# Designing a minibinder for steroid delta-isomerase

The target is steroid delta-isomerase from Betaproteobacteria.

Target sequence: MENSFKIDALRGAIETLQLKYETISIATIDELVALYAMDASFKDPFNRVVGRDEIKKIFIKMFEQVDYPRFIVRQALQKDHSACLLWEFHFQFKRWDTTKKCVTGVSWLQFNEDCLVSSHTDYWDPAEGIYEHLPLIGSLMKGLKKLA

Starting binder: NDDDAGVTDEEVRELRKYLEEEKKLYEEDVKLYFKMLSGGGDDEELEKMLEEALKLMDEAVDAAVQAYRKNGMSAEEALEAFRELMRSMAEN

Here is the predicted structure of the unmutated complex.
Amino acid sequence: MENSFKIDALRGAIETLQLKYETISIATIDELVALYAMDASFKDPFNRVVGRDEIKKIFIKMFEQVDYPRFIVRQALQKDHSACLLWEFHFQFKRWDTTKKCVTGVSWLQFNEDCLVSSHTDYWDPAEGIYEHLPLIGSLMKGLKKLA
Amino acid sequence: NDDDAGVTDEEVRELRKYLEEEKKLYEEDVKLYFKMLSGGGDDEELEKMLEEALKLMDEAVDAAVQAYRKNGMSAEEALEAFRELMRSMAEN
Repeated sequence: MENSFKIDALRGAIETLQLKYETISIATIDELVALYAMDASFKDPFNRVVGRDEIKKIFIKMFEQVDYPRFIVRQALQKDHSACLLWEFHFQFKRWDTTKKCVTGVSWLQFNEDCLVSSHTDYWDPAEGIYEHLPLIGSLMKGLKKLA
Repeated sequence: NDDDAGVTDEEVRELRKYLEEEKKLYEEDVKLYFKMLSGGGDDEELEKMLEEALKLMDEAVDAAVQAYRKNGMSAEEALEAFRELMRSMAEN
């Protein structure tokens, strides 16, 4: 059952979710996760989990693995109880290769009757934006010979 | 005597422990990098490259420890040499 009142409320939920992604920080993770249903499903190229607590762990791990994570949502589309967010994810590795990286992706979202995210699927190519600076194992071997 | 630069076995063990902890931080970045290149899936060639990189990082610890024990390098110099080796993996 859909009506214009529900669609308007959903638009507000989508805008809030977009803002929380774009302003994500370790201090605000609980506010972002509160936008998900208690039993929400989350899937991306690396993860497939269920539950608000498991989703929180994914966001925390992101801050542990990279520096300066930042989402920029370029377009948000809504149809019925679904939304599609086209985004860029900007980050840096912590120690090894500190050049700036950017990955483009899409979030496919389903919302429940309480306007909470019930299903979240990320489609993105993890290799995008990082292949220009492949590790040079040869350089490491050369340096090891000089040190030894 | 270069083989006995005046460092004790305990001092060597303490440096190795510190280098192992430092190596672990670089290993996390390298593992994430290769995981991203593979798209989260199984790629035998990338997996073999990762294993080789991790092995070389282990060898870098051994080399830094040996430089400290045998070559008169200070503990701080050995740590910096190790860090330079790790950063070299990201350079052409």

All structures and binding outcomes here are computed rather than measured.

## Around the target's Arg95 and Trp96

The binder's Ala60 grazes target Leu144, while its Ala90 rests against target Trp96 and Asp97. What do the swaps A60K and A90L do?

Prediction: Binding is about unchanged, and the starting design remains the baseline. Lys60 finds no steady partner, and Leu90 keeps only Trp96, so the added bulk apparently gains no useful surface.

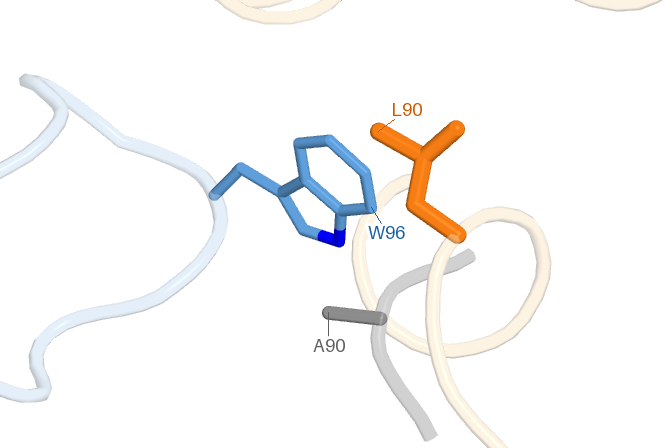
A90L beside target Trp96, with the old binder overlaid on the new pose; old side chains are gray, new ones orange and target residues blue. Here and below, any dashes link polar atoms that lie close in one sampled model; only those that persist from model to model count as bonds in the text.

How does A90R alone fare, putting a long, positive side chain where alanine meets target Trp96 and Asp97?

Prediction: The calculation has no real preference, and the baseline stays. Arg90 keeps both contacts and hydrogen-bonds to the Trp96 backbone, a bond that may do little more than replace one to water.

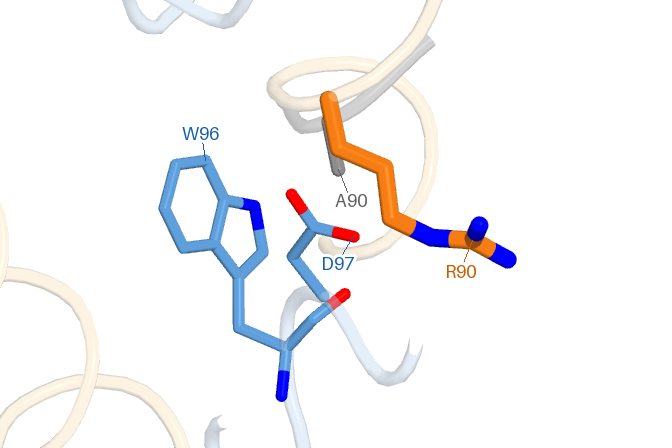
A90R with target Trp96 and Asp97.

Binder Leu25 lies against target Arg95, and the binder's terminal Asn92 has no steady partner. What follows from L25Y and N92F?

Prediction: The candidate comes out level and is set aside. Tyr25 still meets Arg95, and Phe92 reaches target His133, but a chain end may be too mobile to contribute much.

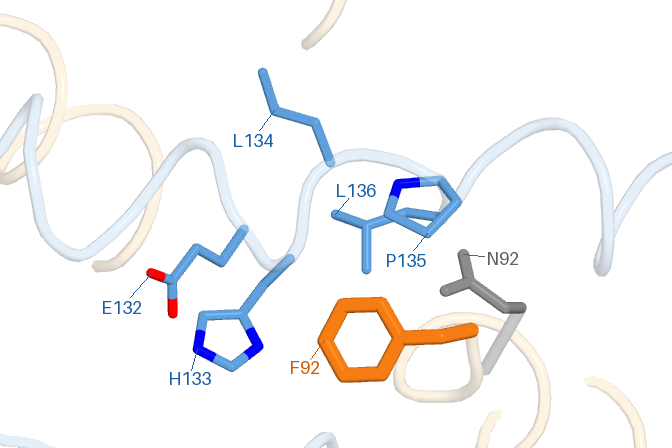
N92F near target residues Glu132 through Leu136.

Binder Val30 touches target Trp96, whereas binder Leu54 makes no lasting contact. What is expected from V30F with L54M?

Prediction: The computed effect is neutral, so neither swap is kept. Phe30 spans target Trp96 and Pro135, while Met54 stays off the target. The wider contact brings no evident benefit here.

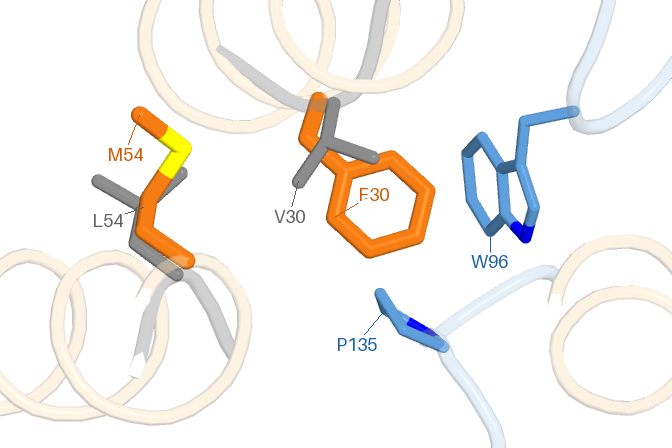
V30F and L54M, with target Trp96 and Pro135.

The binder's Val30 and Ala90 both touch target Trp96. What if V30F and A90R come together?

Prediction: The pair is favored by the calculation and becomes the baseline. Phe30 covers Trp96 and Pro135, Arg90 lies against Trp96, and binder Met49 and Met86 reach target Ile137 and Leu140, respectively. Neither swap helps in its earlier candidate, so small contributions may be adding up.

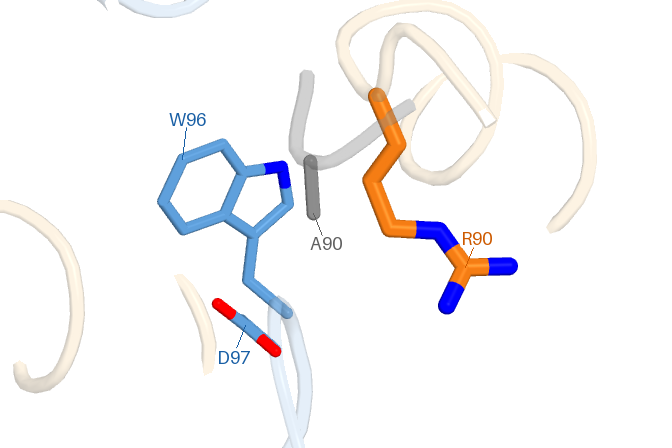
A90R in the double swap, with target Trp96 and Asp97.

## Along the target's hydrophobic loop and helix

Binder Met49 now sits against target Leu134 and Ile137. How does the more polar M49Q compare?

Prediction: Modelled binding hardly moves, and methionine stays. Gln49 only brushes Ile137, which suggests that this position supplies little of the grip.

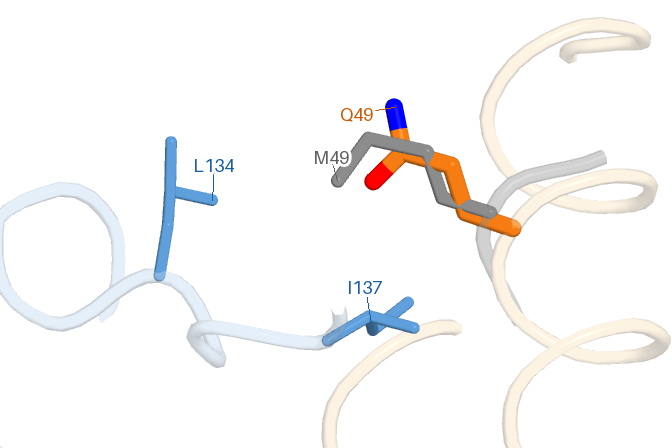
M49Q with target Leu134 and Ile137.

Binder Leu25 contacts target Arg95, and binder Leu56 nestles among target Leu140, Met141 and Leu144. What do L25N and L56F bring?

Prediction: This is a poorer predicted binder and is dropped. Asn25 still meets Arg95, but Phe56 loses Met141, and binder Leu85 and Met86 leave Leu140. A rigid ring may fit this patch less well, though Asn25 could share the blame.

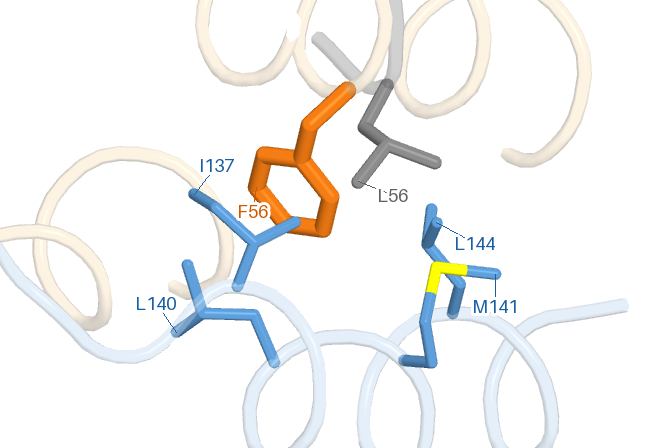
L56F with target Ile137, Leu140, Met141 and Leu144.

Binder Leu37 only skims target Ala127 and Leu134. What happens when L37A shortens it?

Prediction: The swap is predicted to strengthen binding and joins the baseline. Ala37 settles against target Tyr131, and the backbones of binder Met86 and Ser88 gain hydrogen bonds to target Trp96 and Ser139, respectively. Removing poorly used bulk probably lets the binder seat more closely.

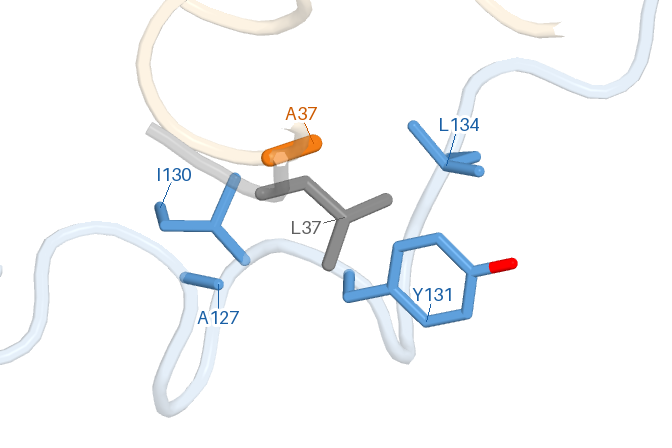
L37A with target Ala127, Ile130, Tyr131 and Leu134.

## The Trp96 loop and neighboring surfaces

Binder Asp29 hydrogen-bonds to the target backbone at Lys94, Arg95 and Trp96. Binder Met89 lies among target Trp96, Pro135, Leu136 and Leu140. How do D29N and M89F fare?

Prediction: The candidate comes out far behind and is discarded. It yields no reliable bound arrangement from which to read contacts. Losing a carboxylate suited to backbone NH groups could be responsible, as could crowding by the ring.

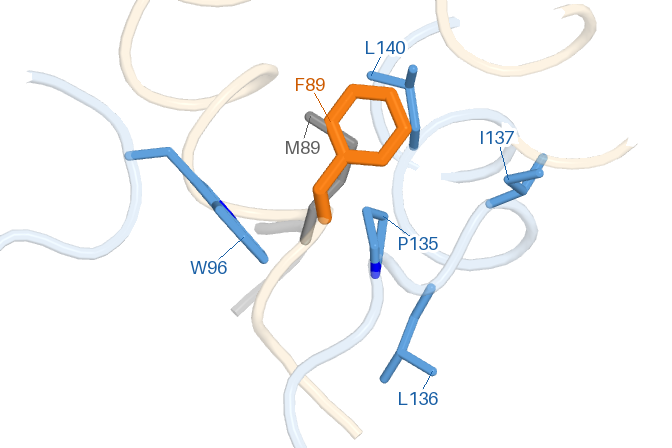
M89F with target Trp96, Pro135, Leu136, Ile137 and Leu140.

Binder Met57 makes only glancing contact with target Leu140. What does M57W do?

Prediction: The predicted effect is strongly negative, and the baseline stands. The complex cannot be modelled with confidence, so contacts offer no explanation. Tryptophan may be too large for the interface or for the binder's own packing.

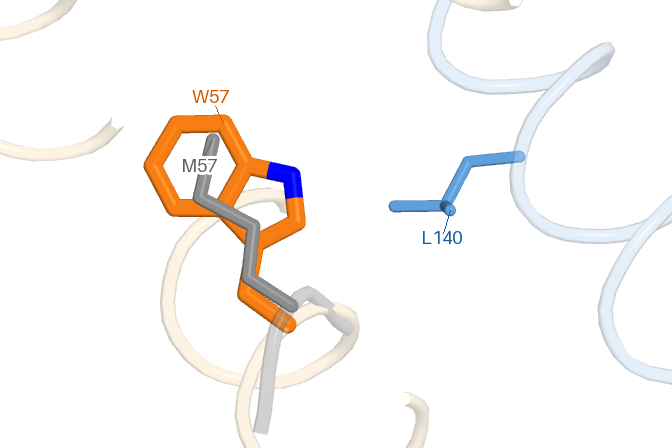
M57W beside target Leu140.

Binder Ala81 touches target Leu147, and binder Arg90 leans on target Trp96. What about A81G with R90F?

Prediction: The pair is heavily disfavored by the calculation and is not kept. The binder's placement becomes uncertain. Glycine may loosen its third helix while removing a contacting methyl group, but that cannot be separated from any effect of Phe90.

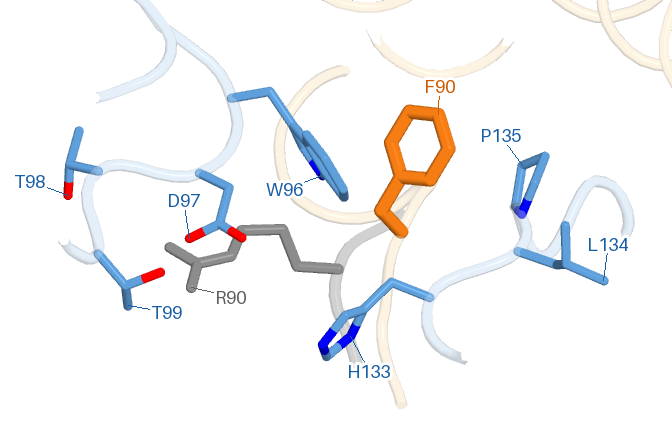
R90F near target Trp96 through Thr99 and His133 through Pro135.

Binder Asp29 holds the backbone of the target's Trp96 loop, and binder Met89 bridges target Trp96 and Leu140. What if D29A and M89S shrink both?

Prediction: Binding is predicted to weaken greatly, so both swaps are dropped. Ala29 touches target Arg95 but makes none of aspartate's hydrogen bonds. Ser89 hydrogen-bonds to Trp96 yet gives up packing against target Trp96, Pro135 and Leu136. Either loss could account for the result.

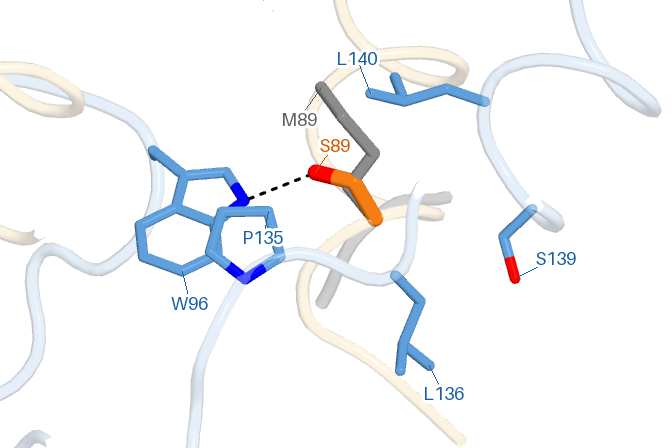
M89S with target Trp96, Pro135, Leu136, Ser139 and Leu140.

Binder Phe34 covers target Leu134 and Pro135, while Gly39, in a binder loop, grazes target Pro45, Pro126 and Ala127. How do F34L and G39M compare?

Prediction: This is a much poorer predicted binder, leaving the baseline in place. Leu34 has no steady target contact, and Met39 makes only faint ones. Leucine probably lacks the ring's reach, and the loop may also need glycine's flexibility.

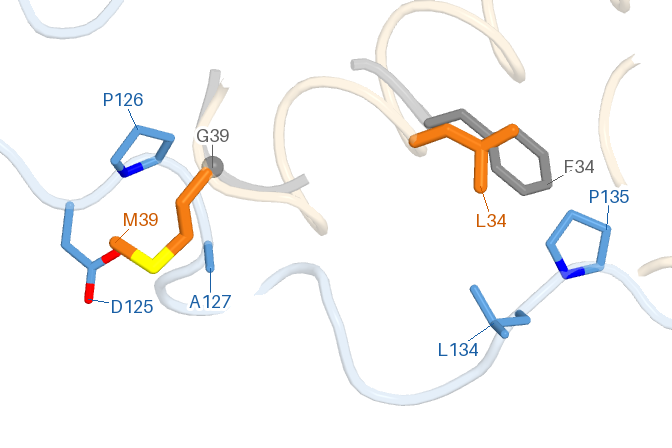
G39M and F34L with target Asp125 through Ala127, Leu134 and Pro135.

Binder Ala67 brushes target Leu147. Binder Ser88 touches target Ser139 and bonds to it through its own backbone. What follows from A67T and S88G?

Prediction: The predicted effect is negative, and neither is retained. Thr67 hydrogen-bonds to the Leu147 backbone, but Gly88 loses the Ser139 bond, and binder Ala81, Leu85 and Met89 all shed contacts. That pattern suggests glycine unsettles the third helix.

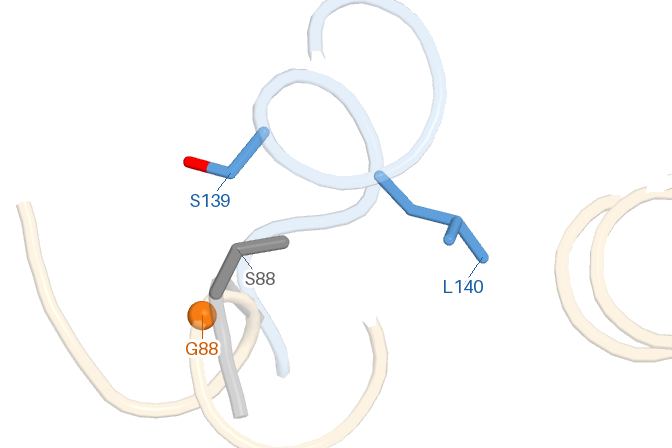
S88G with target Ser139 and Leu140.

## Around the target's Phe93 and Phe46

Binder Tyr33 contacts target Phe93, Trp96, Ile130, His133 and Leu134, and hydrogen-bonds to the His133 backbone. Binder Ala53 touches target Ile137. What do Y33V and A53L do?

Prediction: The candidate comes out far ahead and becomes the baseline. Val33 keeps only Phe93, while Leu53 covers target Pro135 and Ile137. Contacts alone do not explain so large a gain. Shifting bulk from the first helix to the second may improve the fit, but neither swap is tested alone.

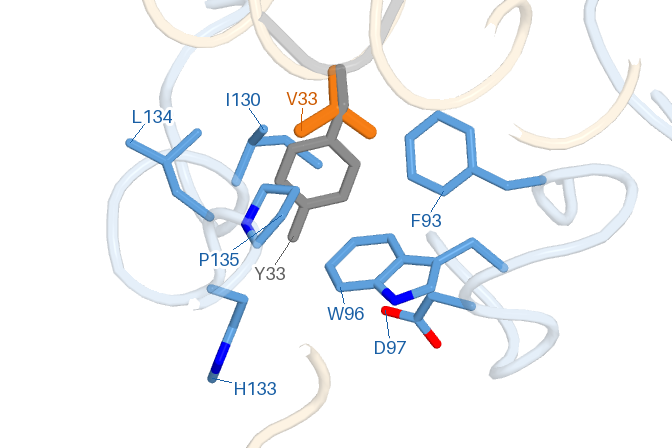
Y33V with target residues including Phe93, Trp96, Ile130, His133 and Leu134.

Binder Leu32 lies against target Gln65 and Phe93, and the backbone of binder Ser88 bonds to target Ser139. How do L32T and S88A fare?

Prediction: They are disfavored by the calculation and left out. Ala88 preserves the backbone bond, whereas Thr32 keeps Phe93 but loses Gln65. The shorter, more polar threonine is a plausible cause, although a role for Ala88 remains possible.

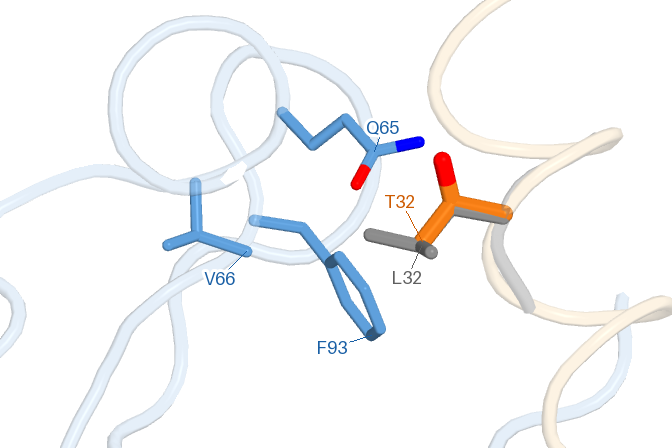
L32T with target Gln65, Val66 and Phe93.

Binder Glu22 forms a salt bridge with target Arg95. Binder Lys35 touches target Phe46, near the like charge of target Lys61. What results from E22Q and K35L?

Prediction: Expected binding is much the same, and the baseline holds. Gln22 hydrogen-bonds to Arg95, and Leu35 keeps Phe46 without the repulsion. The changes may cancel, or both charges may matter little.

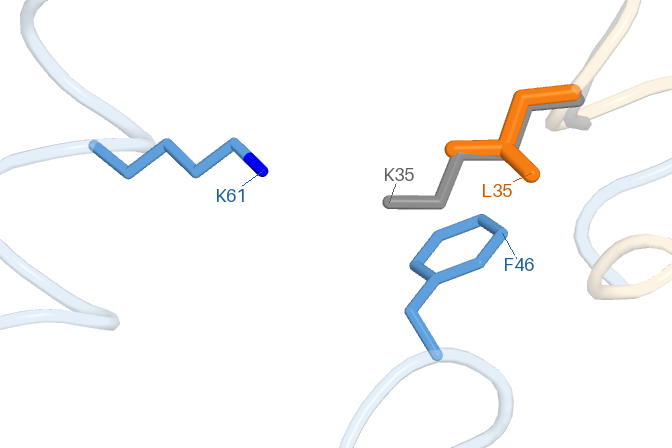
K35L with target Phe46 and Lys61.

## The binder's third helix and tail

Binder Ala81 meets target Leu147, and binder Leu85 lies across target Leu140, Gly143 and Leu144. What is the effect of A81F with L85R?

Prediction: The pair comes out behind and is not adopted. Phe81 still touches just Leu147, while Arg85 retains only Leu140. A charged side chain probably suits this nonpolar helix face less well than leucine.

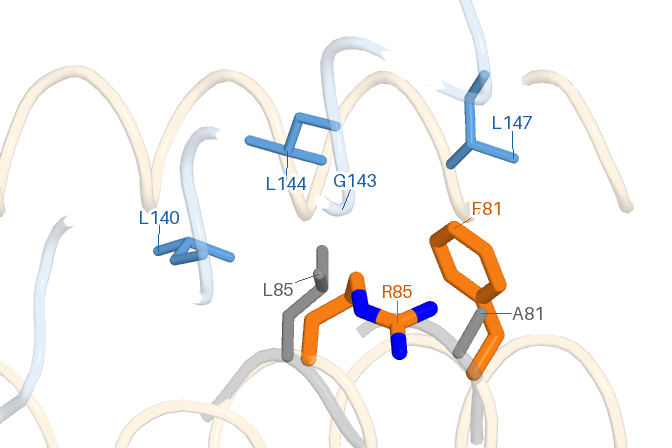
L85R and A81F with target Leu140, Gly143, Leu144 and Leu147.

Binder Asp29 bonds to the target backbone from Lys94 to Trp96, and binder Arg90 bonds to it at Trp96. What happens with D29L and R90E?

Prediction: The swaps are predicted to weaken binding sharply and are dropped. No dependable complex emerges. Leucine cannot reproduce aspartate's hydrogen bonds, and Glu90 might be repelled by target Asp97, but their shares are unknown.

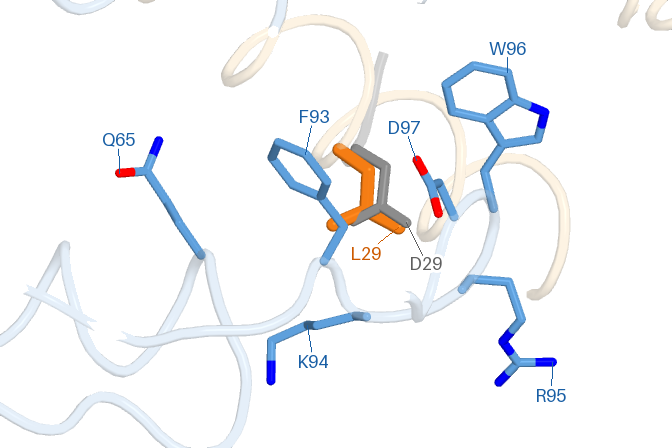
D29L overlaid on the earlier design's pose, with target Gln65 and Phe93 through Asp97.

## The whole interface

The best design carries V30F, Y33V, L37A, A53L and A90R, and is a far better predicted binder than the start, with a confidently modelled interface.

Final binder: NDDDAGVTDEEVRELRKYLEEEKKLYEEDFKLVFKMASGGGDDEELEKMLEELLKLMDEAVDAAVQAYRKNGMSAEEALEAFRELMRSMREN

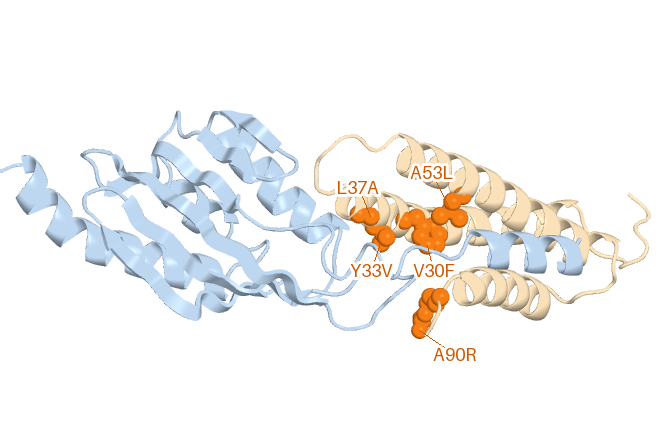
The final complex, with the target pale blue, the binder pale orange and side chains that differ from the start as orange spheres.

The predictions favor a polar anchor surrounded by well-fitted hydrophobic packing. The likely anchor is binder Asp29, bonded to the target backbone from Lys94 to Trp96. Every candidate replacing it falls far behind, although each also carries another swap. Around target Trp96, the favored binder combines an aromatic Phe30, a flexible Met89 and a long, positive Arg90.

Along the target's stretch from Leu134 to Leu147, the calculations favor nonpolar partners: a ring at binder position 34 and leucines at 53, 56 and 85. Leucine is also retained at 32, against target Phe93. Smaller residues are preferred nearby, with alanine at 37 and, in company with Leu53, valine at 33.

The predictions argue against tryptophan at binder position 57. Paired swaps also caution against glycine in the third helix, arginine at 85, and phenylalanine or glutamate at 90. Binder positions 22, 35, 49 and 92 appear more tolerant. Added contacts alone often leave predicted binding unchanged, so side chains are best sized to the space the target offers.